The starting design is a 69-residue, three-helix minibinder aimed at a WYL domain-containing protein from Candidatus Roizmanbacteria. Every structure and outcome here comes from computation, with nothing measured in the lab.

Target: MIFSQKMYKYLALLTLSETFSRFYNWSEKEQKIIDSLIHDSKNTLQDNEKKLVLYRLRKMKNNYNEDALYSLGKTYWHELNNKDEYLRPSVEYEEETYEIWIRAVRLKKSIEIIYDSTTSGMAKRVVDPYKTSTPYGEGFCHLKKSIRKFRFDRIIEIKLTDMLFIKPKHWQNKQ

Starting binder: DDDDDEELEKLKELFDDEFDYAFETGSTEEAFERFERRLKESGLSPRLARLARAMFFAIVFVFSFFLFQ

A model of the two together, with the target as the first chain:
């Protein structure tokens, strides 16, 4: 299922209410406004859509503690407004995901991942993994036909395949 | 109190419009420039302008958190 615009709207409102409340200390009036927006947004969604939104919210909350979420919010706001490359956040992720990724790098075997992409939604991808740069794994994505970074905390499922790949010699040269 | 209801509706409309714009353009810079213009034109009280900015921050955060692969 593709993560729709309505689902992202609901996710943004839940993030505001549940995750950012500690940073902004909403008044009762402000919270009523936020709750009204949440109610309206929730009512635009089907049950399966609401479940997927809650799943993404849970994954985000499981991967970030309170201090990390504060740093993320502050960093992203300032970095996005300055057009500079953003600082990498400190994020929690499944250790097994890292272990499978680095094993695939060593064995030069492709992996299959289900990846929660912010631009294209949740999708299955075949990746030739080249290296790790925690919290990212970097490799060639066959779906996009390009080298991409994948955040370990956004990998929903990962498994090693039997397909071998050859890592290009100068793959890190900028283009 | 009637001013409060009017401000509430302005804020709801601003959130919906700016979320849709940010989602469709895929550019946080263009979304930010439009948002700040719309906020300045809205006439919202300083307190609600702060909330509007927090709402916009949540939009940008969700897109940045999920937009960068």
């Amino acid at each position: 299922m593709i993560f729709s615009q309505k689902m992202y709207k609901y996710l943004a409102l839940l993030t505001l209410s549940e995750t950012f409340s500690r940073f902004y200390n909403w008044s009762e009036k402000e919270q009523k406004i936020i709750d009204s927006l949440i109610h309206d947004s929730k009512n635009t969604l089907q049950d399966n859509e609401k479940k997927l939104v809650l799943y993404r919210l849970r994954k985000m909350k499981n991967n970030y503690n309170e201090d990390a979420l504060y740093s993320l919010g502050k960093t992203y706001w300032h970095e996005l407004n300055n057009k500079d490359e953003y600082l990498r956040p400190s994020v929690e992720y499944e250790e097994e995901t890292y272990e499978i990724w680095i094993r695939a790098v060593r064995l030069k075997k492709s992996i299959e991942i289900i990846y929660d992409s912010t631009t294209s939604g949740m999708a299955k991808r075949v990746v030739d993994p080249y290296k790790t740069s925690t919290p990212y794994g970097e490799g060639f994505c066959h779906l996009k036909k390009s080298i991409r970074k994948f955040r370990f905390d956004r990998i929903i499922e990962i498994k090693l395949t039997d397909m071998l790949f050859i890592k290009p010699k100068h793959w890190q040269n900028k283009q | 109190d009637d001013d409060d209801d009017e401000e509430l509706e302005k804020l709801k409309e601003l959130f919906d419009d700016e979320f849709d714009y940010a989602f469709e353009t895929g550019s946080t810079e263009e979304a930010f420039e439009r948002f700040e213009r719309r906020l300045k034109e809205s006439g919202l009280s300083p307190r609600l302008a702060r909330l509007a900015r927090a709402m916009f921050f949540a939009i940008v955060f969700v897109f940045s958190f999920f937009l960068f692969q």

The binder sits against a mostly helical surface. Its helix 1 lays Leu8, Leu11, Phe15 and Phe19 on the target and forms salt bridges to the target's Lys9, Lys29 and Asp40. Helix 3 runs a largely hydrophobic face from Leu51 to Phe66 across the site, while helix 2 touches it through Phe32. Each mutant below carries one swap in the binder and is compared with the template, the best design up to that point.

What does Leu67Phe do near the end of helix 3?

Result: the ranking is about the same, and the template stays. The pose shifts, but neither leucine nor phenylalanine holds a steady contact with the target, so the added ring seems to have little to work with.

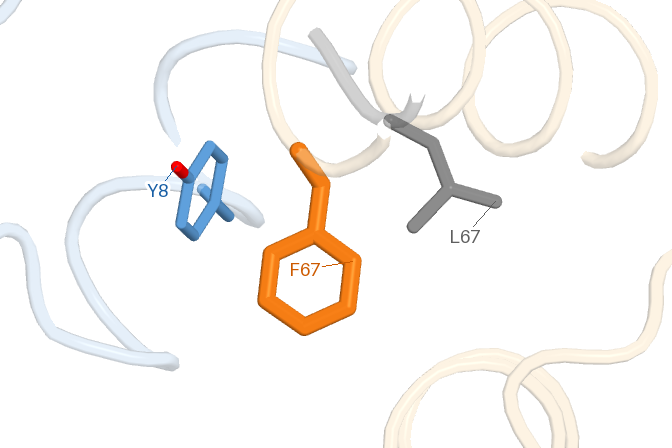
Leu67Phe beside the target's Tyr8, with the old side chain in gray, the new one in orange and the target in blue. In every panel, a dashed line is a polar contact in that particular model; the text goes by what most predictions agree on, which may be fewer bonds.

Next, how does Phe65Gln fare, putting an amide in place of a ring on helix 3?

Result: it ties, roughly, and is not kept. Phenylalanine packs against the target's Met60 and Tyr64. Glutamine gives up Met60 but both touches and hydrogen-bonds to Tyr64, which the binder's Phe61 now reaches too. The gains and the loss may cancel.

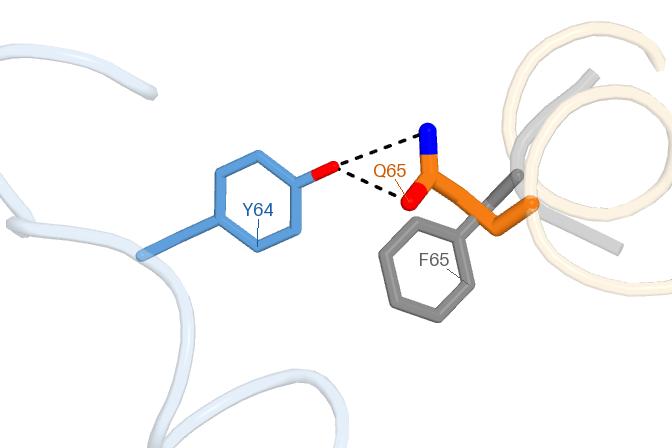
Phe65Gln with the target's Tyr64.

What about Phe66Tyr, which adds a hydroxyl to the next ring along?

Result: this mutant ranks better and becomes the template. Tyrosine keeps phenylalanine's contacts with the target's Tyr8 and Leu11, extends them to Arg56 and Met60, and hydrogen-bonds to the backbone of Arg56. The site appears to suit a ring with a polar tip.

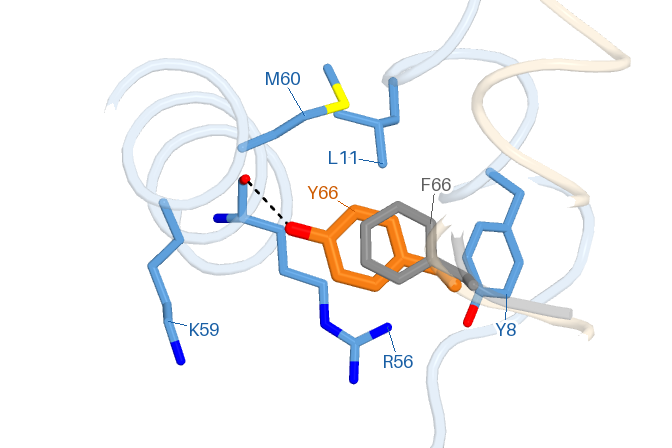
Phe66Tyr among the target's Tyr8, Leu11, Arg56, Lys59 and Met60.

How does the middle of helix 3 respond to Ala58Val?

Result: it ranks worse. Alanine rests on the target's Leu16 and Phe20, and valine adds Ala12. But the pose moves, and despite gains elsewhere, the binder's Met55, Val62 and Phe65 each lose a contact. The branched side chain may be wedging the helix away from its seat.

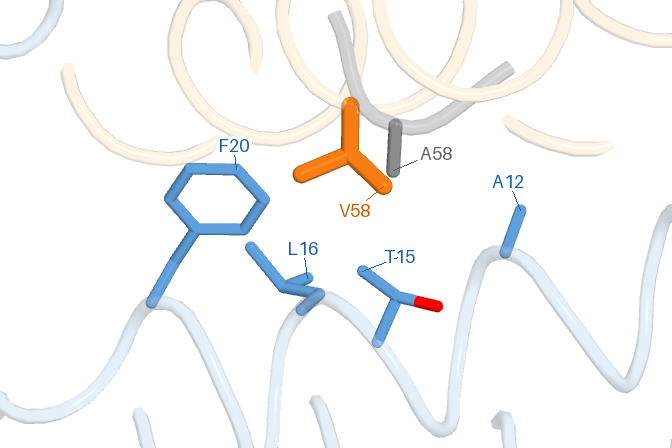
Ala58Val with the target's Ala12, Thr15, Leu16 and Phe20.

What happens when Asp16Glu lengthens an acid on helix 1?

Result: the mutant ranks below the template. Both acids form a salt bridge with the target's Lys9, and glutamate packs against it as well. The contacts do not explain the drop.

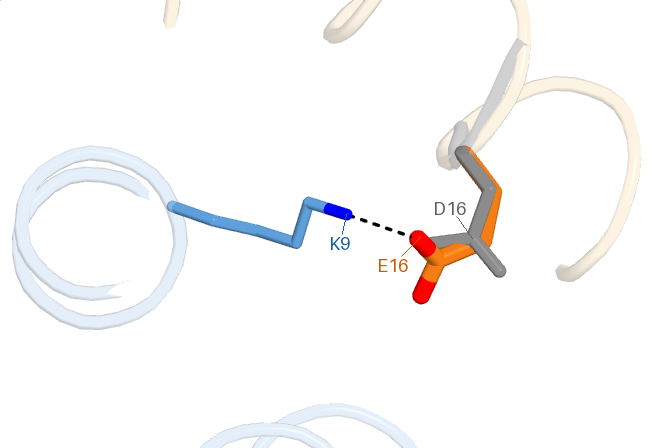
Asp16Glu and the target's Lys9.

And Glu36Asp, which shortens an acid on helix 2?

Result: it ranks worse. Neither residue touches the target consistently, so any effect is probably indirect, perhaps because aspartate is less suited to helices. The pose shifts, and the binder's Met55 leaves the target's Leu16, though Glu7 and Leu51 pick up contacts.

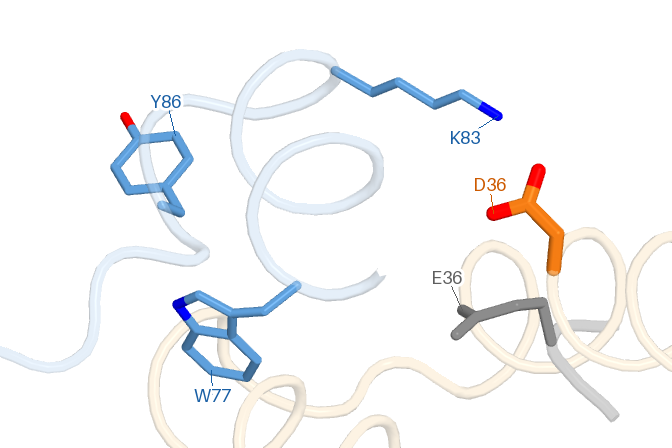
Glu36Asp shown with the target's Trp77, Lys83 and Tyr86.

What comes of Ala54Asn, on the contact face of helix 3?

Result: the ranking worsens. Alanine tucks against the target's Tyr24 and Trp26, while asparagine keeps only Tyr24. In the shifted pose, the binder's Val62 also loses the target's Leu11. A larger, polar group is probably an awkward fit beside these rings.

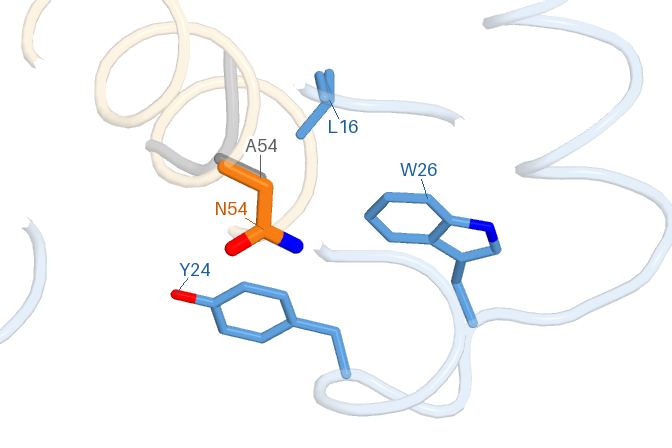
Ala54Asn near the target's Leu16, Tyr24 and Trp26.

How does Phe32Arg do, bringing a positive charge to helix 2?

Result: it ranks worse than the template. There, phenylalanine packs on the target's Trp77 and Leu80. Arginine holds on to Leu80 and forms a salt bridge with the target's Glu79, but lets go of Trp77. The charge pair apparently cannot replace the ring-to-ring contact.

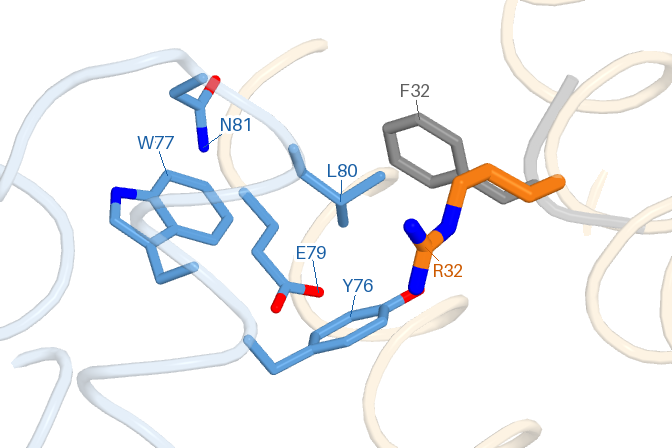
Phe32Arg with the target's Tyr76, Trp77, Glu79, Leu80 and Asn81.

What about a small residue at the same spot, Phe32Ser?

Result: this also ranks worse. Serine reaches neither Trp77 nor Leu80 and finds no other lasting partner on the target. Both replacements lose Trp77, which suggests that covering it is what makes phenylalanine useful here.

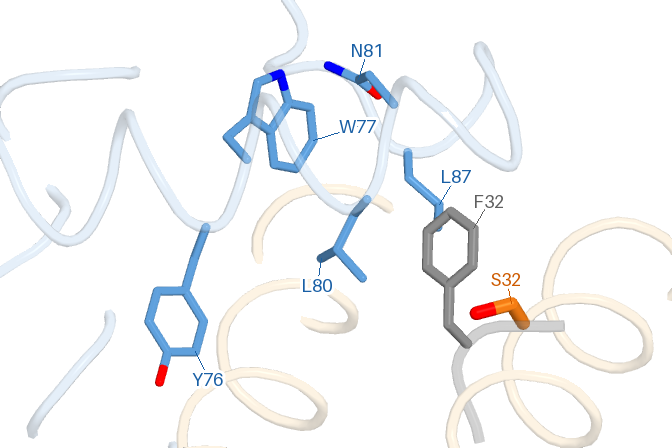
Phe32Ser with the target's Tyr76, Trp77, Leu80, Asn81 and Leu87.

What does Lys12Arg, one base for another on helix 1, change?

Result: it ranks better and is carried forward with Tyr66. Like lysine, arginine lies on the target's Leu37 and pairs with Asp40. The differences come with a shift in pose: the binder's Glu7 pairs with the target's Lys29, Leu51 meets Glu30, and Leu8 replaces Met55 against Leu37. Arginine's broad guanidinium group may engage Asp40 more effectively, though the contacts alone cannot show that.

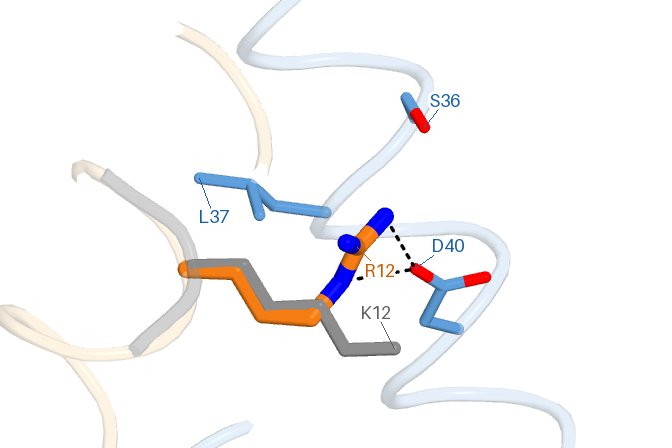
Lys12Arg beside the target's Ser36, Leu37 and Asp40.

How does Arg50Phe play out early in helix 3?

Result: the new mutant ranks worse. Arginine packs on the target's Trp26, hydrogen-bonds to the backbone of Tyr24 and forms a salt bridge with Glu30. Phenylalanine touches Tyr24, Trp26, Trp77, Leu80 and Tyr86 but can make neither polar bond. The binder's Phe32 and Phe56 also come off Trp77, so the new packing seems to come at the expense of the old.

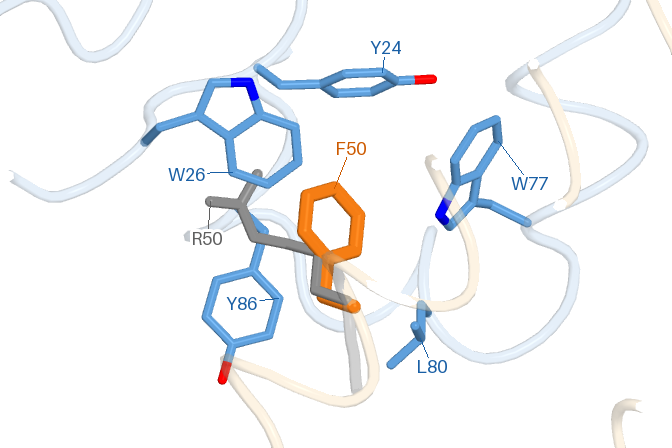
Arg50Phe among the target's Tyr24, Trp26, Trp77, Leu80 and Tyr86.

What follows from Phe61Met, a flexible hydrophobic chain in place of a ring on helix 3?

Result: it ranks far worse. Phenylalanine spans the target's Thr15, Phe20, Met60, Leu69 and Tyr76, and methionine misses Thr15 and Tyr76. The binder's Val60 and Ser64 lose their contacts with Trp77 and Tyr76 too. This pocket probably needs the breadth and rigidity of a ring.

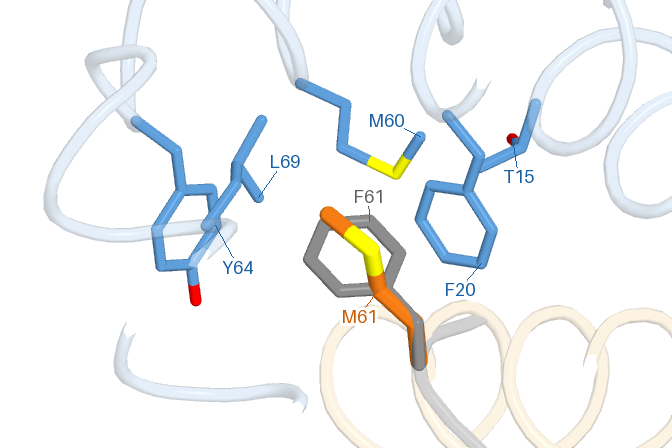
Phe61Met with the target's Thr15, Phe20, Met60, Tyr64 and Leu69.

Back at binder position 58, what does Ala58Ser do?

Result: it ranks worse. Serine trades alanine's contact with the target's Leu16 for packing and a backbone hydrogen bond at Ala12, and the binder's Phe61 slips off the target's Tyr76. With valine also ranking lower, the likely lesson is that this spot has little room for anything beyond a methyl group.

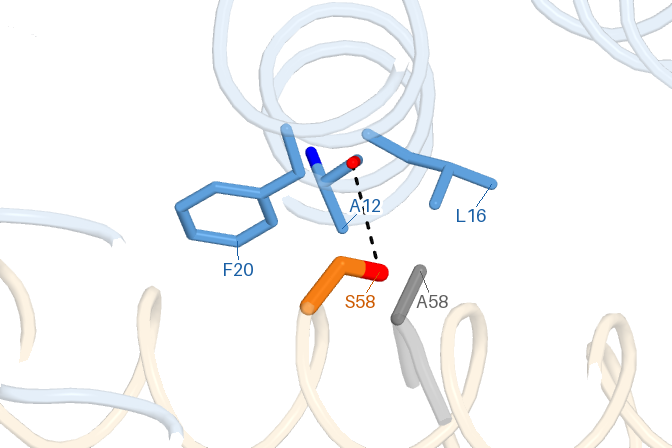
Ala58Ser with the target's Ala12, Leu16 and Phe20.

Does Glu7Asp, near the start of helix 1, make a difference?

Result: the ranking hardly moves, and the template is unchanged. Either acid forms a salt bridge with the target's Lys29. Some packing is rearranged elsewhere, but side-chain length seems to matter little here.

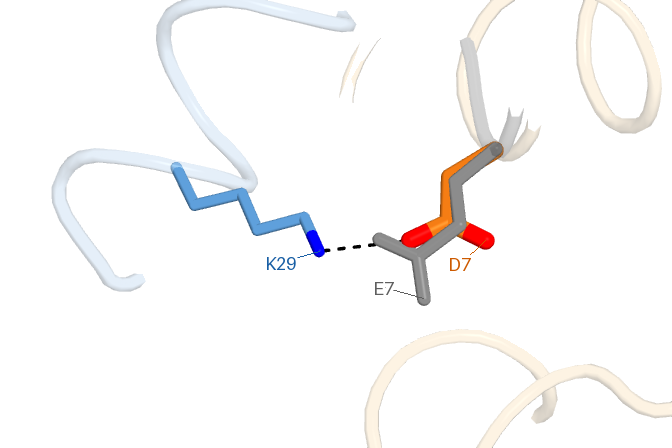
Glu7Asp and the target's Lys29.

What is the effect of Phe57Val, in the middle of helix 3?

Result: this mutant ranks far worse. Phenylalanine fits against the target's Phe20, Tyr70, Gly73, Lys74 and Trp77, whereas valine reaches only Phe20 and Trp77. The binder's Phe56 and Val60 also part from Trp77. Glycine has no side chain, so Gly73 probably leaves a hollow that a ring fills and valine cannot.

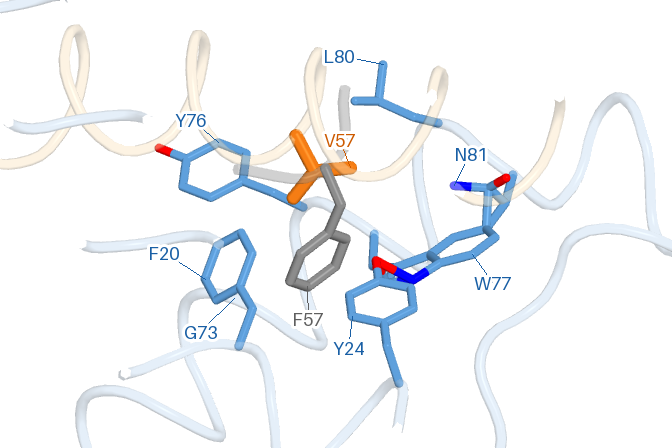
Phe57Val with the target's Phe20, Tyr24, Gly73, Tyr76, Trp77, Leu80 and Asn81.

What happens when Tyr66Phe removes the hydroxyl, now with Arg12 in place?

Result: it ranks far worse. The ring still packs on the target's Tyr8, Leu11, Arg56 and Met60, but a backbone hydrogen bond with the target's Thr118 disappears, and the binder's Phe32, Phe57 and Val60 each lose a contact. Tyrosine outranks phenylalanine in both backgrounds, so its hydroxyl probably helps set the pose, although the modelled hydrogen bonds differ between the two.

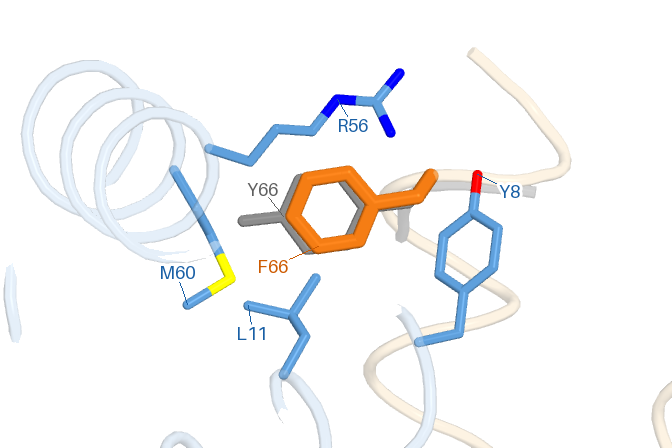
Tyr66Phe among the target's Tyr8, Leu11, Arg56 and Met60.

The best design overall carries Lys12Arg + Phe66Tyr. It ranks far better than the start, and its interface is predicted with confidence.

Final binder: DDDDDEELEKLRELFDDEFDYAFETGSTEEAFERFERRLKESGLSPRLARLARAMFFAIVFVFSFYLFQ

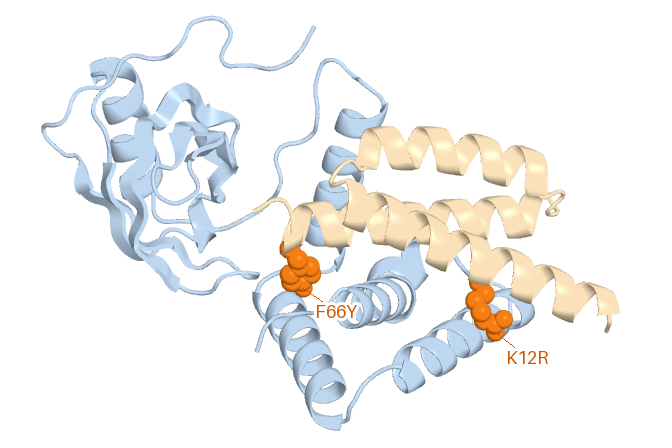
The final complex, with the target in pale blue, the binder in pale orange and the Lys12Arg and Phe66Tyr side chains as orange spheres.

For this target, the predictions favor an interface carried by aromatic rings on the binder's helix 3: Phe57 over the target's Gly73 and Trp77, Phe61 among Phe20, Met60 and Tyr76, and Tyr66, hydroxyl included, beside Arg56. The binder's Phe32 adds cover for Trp77, and its positions 54 and 58 do best as small, nonpolar alanines.

Around that core, the predictions favor matched charges: binder Arg12 for the target's Asp40, Arg50 for Glu30, and Asp16 for Lys9. Binder positions 7, 65 and 67 tolerate the swaps tried. Avoid shrinking the core rings, enlarging the alanines, or giving up Arg50's polar bonds for more hydrophobic surface, and do not assume that an acid swap is neutral, even at a position like 36 that makes no steady contact.